Engineer: The target is the ribonuclease P protein component from Thermoflavifilum: MPVRYTFKKAERLKKRRLIEQLFAQGRSFSHPPLRVYYSIHPVTDQHHVAYPAQVAFAVPGKYFRKATQRNRIKRLLREAYRLQKHELYDYLRQQGMALHWMIIYQGKEMPTFEEIQQKMQAVMLRMRQIQEK

The starting antibody Fv, numbered sequentially along each chain, is: VH: QVQLQQPGAELVKPGASVRLSCKASGYTLDSDPTYWVRQRPGQGLQSIGGIVSLVGLKNFNERFKTKATLTVDKSSSIAYLQLNSLTSEDSAVYYCTRMIQINEFEKIDYWGQGTLVTVSA VL: DIQMTQTTSSLSASLGDRVTISCRASQDIKKFVNWYQQKPDGTVKLLIYYTSNLHSGVSSRFSGSGSGTDYSLTIKNLEQEDIATYFCQQHYTLKVTFGGGTKLEIK

Analyst: Every structure and binding outcome here is computed, not measured.

Engineer: Is predicted binding preserved, improved or reduced by heavy D32Y and L54T?

Analyst: Preserved, so the starting sequence remains the working design. In CDR-H1, tyrosine gives up D32's salt bridge and only grazes target R35. In CDR-H2, the shorter threonine keeps target P60 but loses A58 and I104. New hydrogen bonds elsewhere, including heavy Q101 to target S28, may compensate.

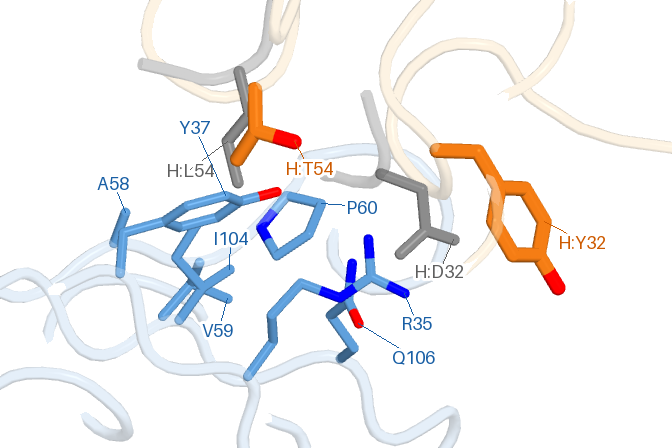
Heavy L54T and D32Y near target R35, P60 and I104, with old side chains gray, new ones orange and target residues blue. Only one of the repeated predictions is pictured each time, with dashes for its possible hydrogen bonds; the description keeps to bonds found in a majority of the models.

Engineer: Do heavy G50L and light L94Y improve predicted affinity?

Analyst: No, it drops sharply, with no reliable pose. In the working design, heavy G50 skims target F23, while light L94, in CDR-L3, nestles against target F23, G26, R27 and Y37. Either larger side chain could crowd that patch.

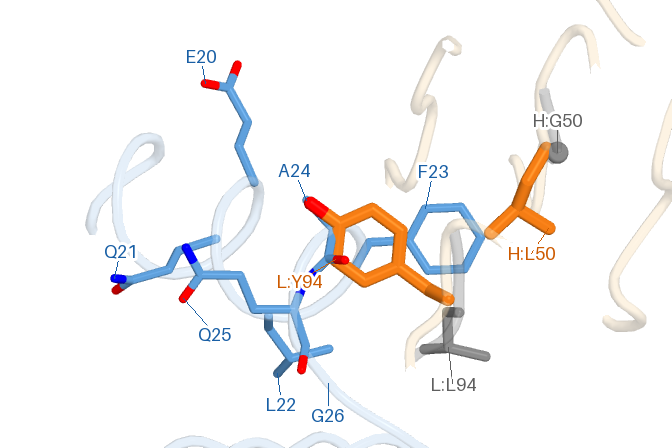
Light L94Y and heavy G50L, overlaid on the earlier pose near target F23 and G26.

Engineer: Briefly: heavy T28I, L54I and F105Y, and predicted binding?

Analyst: Little effect, so none is kept. Heavy 28 shifts from target K62 to Y63. Isoleucine at heavy 54 retains leucine's hydrophobic contacts with target A58, P60 and I104 and adds V59. Neither aromatic at heavy 105 touches the target consistently.

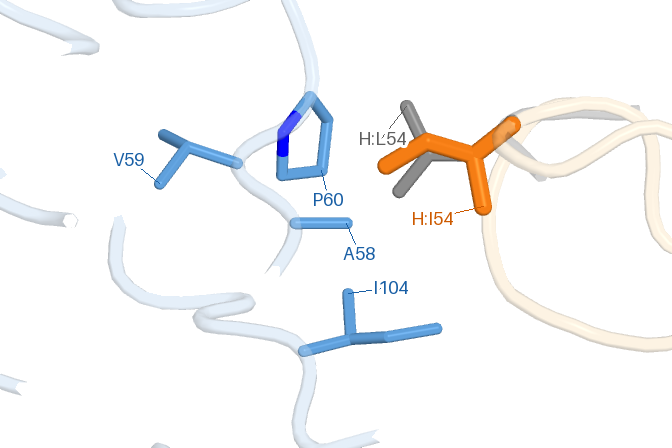
Heavy L54I beside target A58, V59, P60 and I104.

Engineer: Is predicted binding preserved, improved or reduced by heavy T28V, G50W and Q101T?

Analyst: Reduced. Valine adds target P60 and Y63, and tryptophan rests against target F23. Threonine, in CDR-H3, keeps target F29 and S30 and hydrogen-bonds to R35. But heavy N59 loses its packing and backbone hydrogen bond with target F23. Tryptophan may displace it, though this round doesn't isolate the cause.

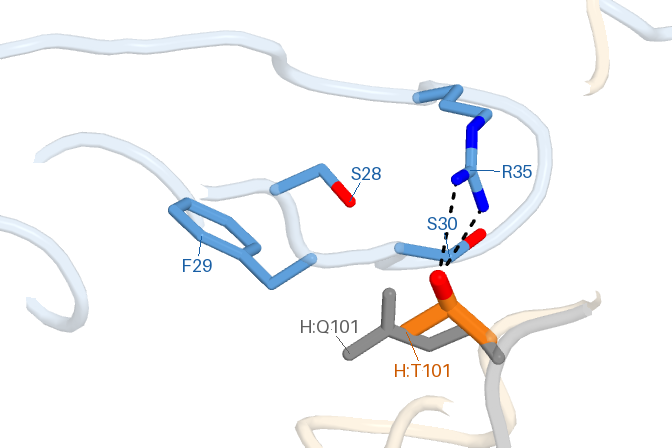
Heavy Q101T beside target S28, F29, S30 and R35.

Engineer: Does expected affinity rise with heavy I51H, heavy N59Q and light L94T?

Analyst: No, it falls steeply, and the pose is uncertain. All the original residues border target F23, heavy I51 only marginally. Glutamine may be too long for N59's hydrogen bond, and threonine may fill L94's space poorly, but their effects can't be separated.

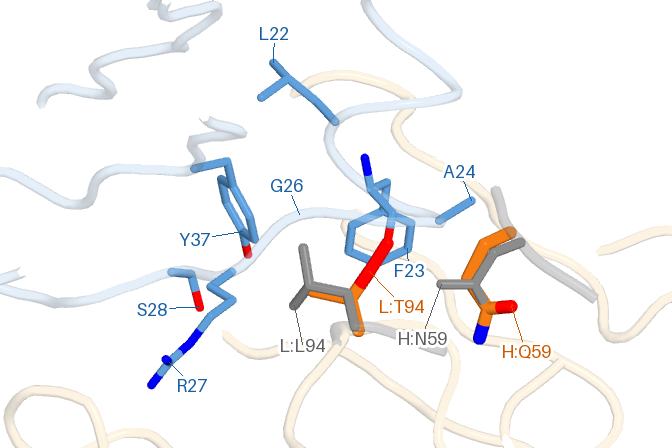
Light L94T and heavy N59Q near target F23, A24 and G26.

Engineer: Briefly: heavy N59Y, light F32V and light K95Q?

Analyst: They badly impair predicted binding, leaving no dependable pose. The original heavy N59 and light K95 both touch target A24, and light F32, in CDR-L1, lies against target R27. Losing N59's short amide is again a plausible cause, though unproven.

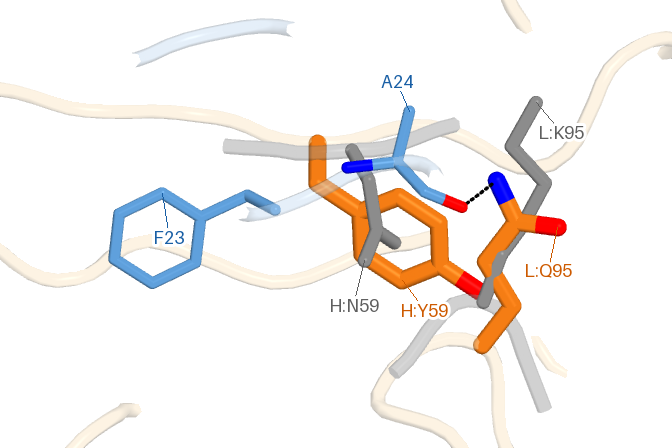
Heavy N59Y and light K95Q near target F23 and A24.

Engineer: Do heavy E106Q, light F32D and light K95I preserve, improve or reduce predicted binding?

Analyst: They preserve it, and aren't adopted. Neutral glutamine keeps E106's hydrogen bond to target S28 but loses the salt bridge to R35. Aspartate replaces aromatic packing against target R27 with a salt bridge, perhaps balancing that loss. Isoleucine still touches target A24.

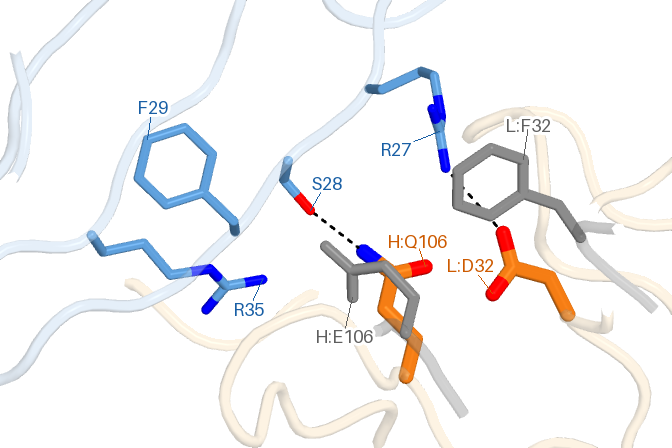
Heavy E106Q and light F32D near target R27, S28 and R35.

Engineer: Does light L94N alone improve predicted affinity?

Analyst: No, it holds steady, so the working design stands. Asparagine keeps leucine's contacts with target F23 and R27 and the backbone pairing with G26. It adds hydrogen bonds to target S28 and the backbone of L22 and G26. Losing target Y37, along with light F32's and T93's contacts, may offset them.

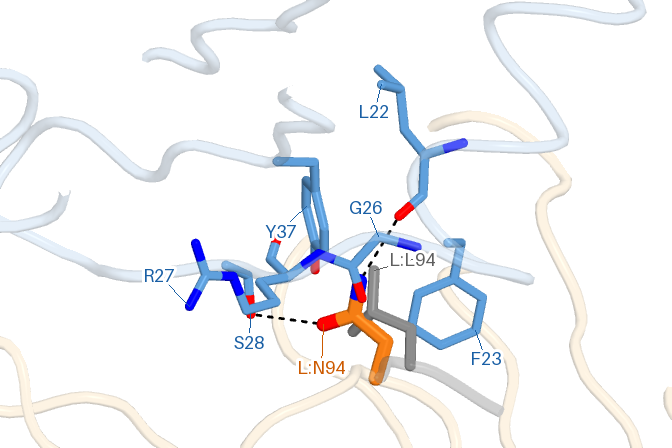
Light L94N among target L22, F23, G26, R27, S28 and Y37.

Engineer: Briefly: heavy T28P, light F32L and light L94Y?

Analyst: They severely impair predicted binding, and no credible pose emerges. Proline could distort CDR-H1 near target K62, and leucine removes the ring beside target R27. Tyrosine at light 94 is shared with an earlier collapse, suggesting it fits poorly beside target F23 and G26.

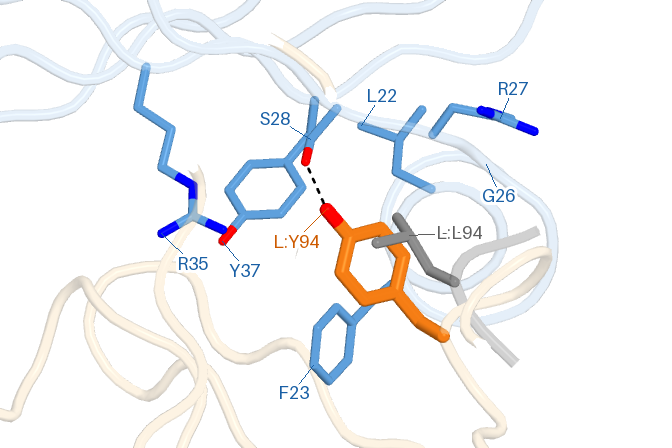
Light L94Y near target F23, G26, R27 and Y37.

Engineer: Is predicted binding preserved, improved or reduced following heavy D32Y and G50R?

Analyst: Greatly reduced, with the pose unresolved. D32Y removes the salt bridge to target R35, but was tolerated alongside L54T. Suspicion therefore falls on arginine, which brings bulk and charge to where glycine barely reaches target F23.

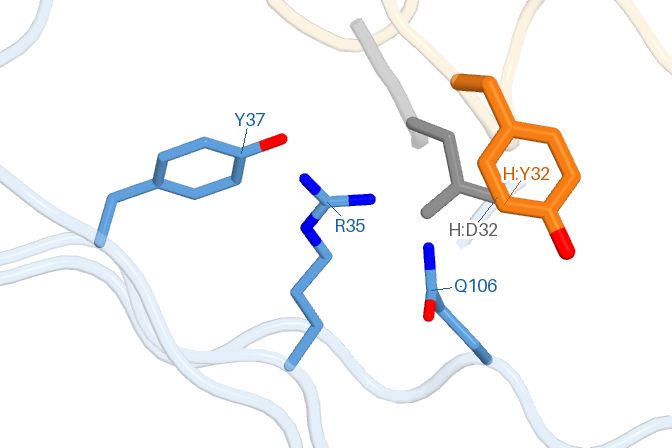
Heavy D32Y near target R35, Y37 and Q106.

Engineer: Do light Y92W and L94W raise expected affinity?

Analyst: No, it plunges, and the binder has no trustworthy placement. Light Y92 only brushes target G26 and R27, whereas L94 sits close enough to pair with G26's backbone. Tryptophan there may force the backbones apart, although Y92W could contribute.

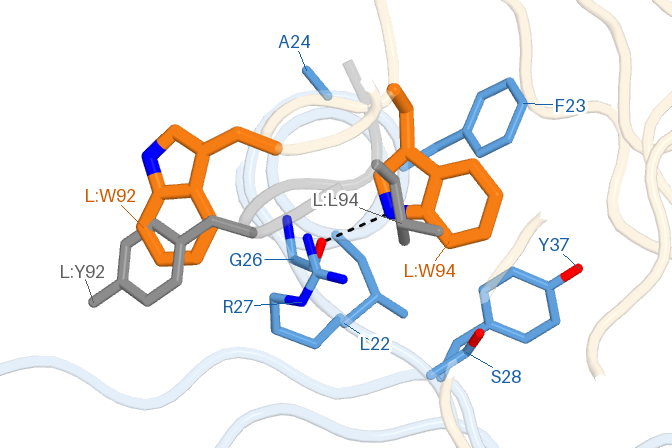
Light L94W and Y92W near target F23, G26 and R27.

Engineer: Briefly: heavy S31N, light T93I and light L94N?

Analyst: They improve predicted binding, and this becomes the working design. Light N94 forms its hydrogen bonds to target L22, G26 and S28, this time retaining Y37. Light I93, like threonine, leans on target Q25. Heavy N31 moves its backbone hydrogen bond from target Y37 to R35 and loses I104, still touching Q106 but without a hydrogen bond. L94N alone was neutral, so the gain presumably needs at least one companion.

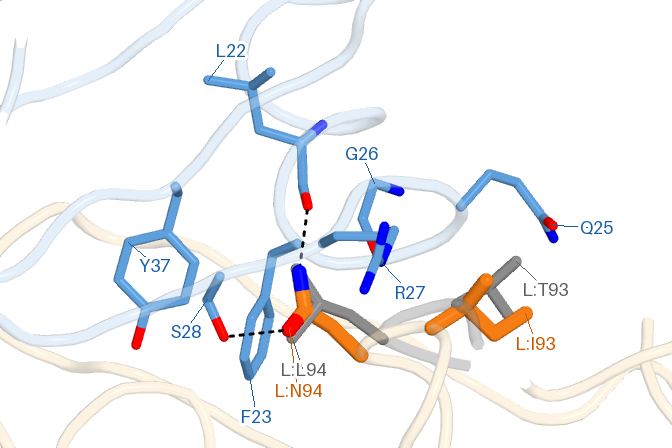
Light L94N and T93I near target L22, Q25, G26 and S28.

Engineer: Is predicted binding preserved, improved or reduced by heavy Q101L?

Analyst: Improved, and it is carried forward. Leucine covers the same target residues as glutamine, S28, F29, S30 and R35, while giving up the hydrogen bonds to S28. Heavy E106's bond to that serine also goes. Nonpolar cover apparently suits this strand surface, perhaps because burying leucine costs less than stripping water from an amide.

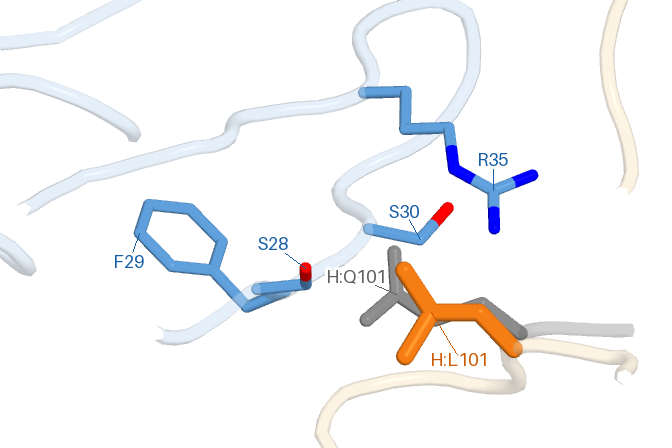
Heavy Q101L against target S28, F29, S30 and R35.

Engineer: Do heavy V52F and light K95L improve predicted affinity?

Analyst: Yes, it rises, and both are kept. In the working design, valine reaches only target F23, while phenylalanine spans F23, R35 and Y37, a natural setting for an aromatic ring. Leucine retains lysine's packing and backbone hydrogen bond with target A24, and sheds a positive charge near a basic protein. Heavy N31 also gains hydrogen bonds to target Y63 and Q106. Neither mutation can take sole credit.

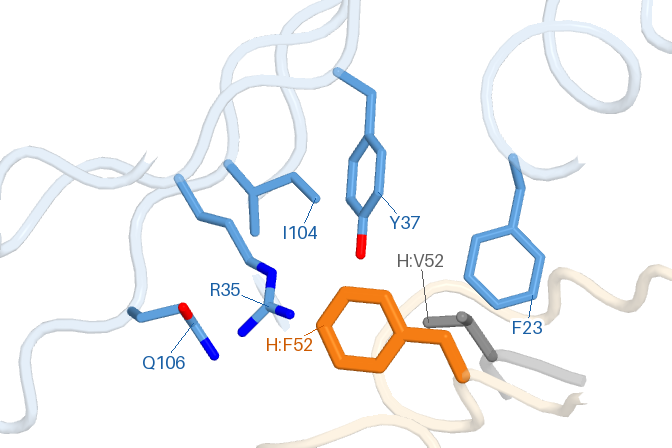
Heavy V52F near target F23, R35 and Y37.

Engineer: Which design is best overall?

Analyst: This last one, predicted to bind far better than the start, with a confidently modelled interface. It carries heavy S31N, V52F and Q101L, and light T93I, L94N and K95L: VH: QVQLQQPGAELVKPGASVRLSCKASGYTLDNDPTYWVRQRPGQGLQSIGGIFSLVGLKNFNERFKTKATLTVDKSSSIAYLQLNSLTSEDSAVYYCTRMILINEFEKIDYWGQGTLVTVSA VL: DIQMTQTTSSLSASLGDRVTISCRASQDIKKFVNWYQQKPDGTVKLLIYYTSNLHSGVSSRFSGSGSGTDYSLTIKNLEQEDIATYFCQQHYINLVTFGGGTKLEIK

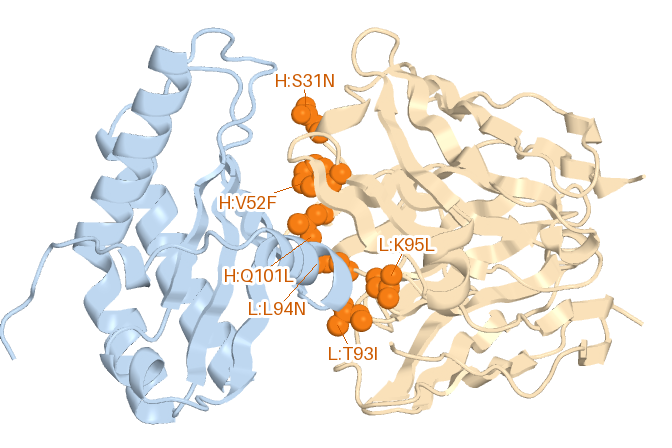
The final complex, with the target pale blue, the binder pale orange and the changed side chains as orange spheres.

Engineer: What does this target want from a binder?

Analyst: The predictions favor a close fit around target F23 and the neighboring strands. That means an aromatic at heavy 52, hydrophobic heavy L57 against the target's I19 to F23 helix, and leucine at heavy 101 over target S28 to S30.

They also favor short amides that reach the target's backbone: heavy N59 at F23, and light N94 at L22 and G26, though leucine does as well at light 94 in the starting design. Aliphatic residues at light 93 and 95 suit target Q25 and A24. Heavy N31 bonds to target Y63 and Q106, and heavy D32 pairs with target R35, although that salt bridge appears dispensable. Heavy 28 and 54 tolerate some variation.

The predictions argue against enlarging heavy G50, replacing heavy N59, or putting an aromatic or threonine at light 94. Every such variant fares worse, though always alongside other mutations.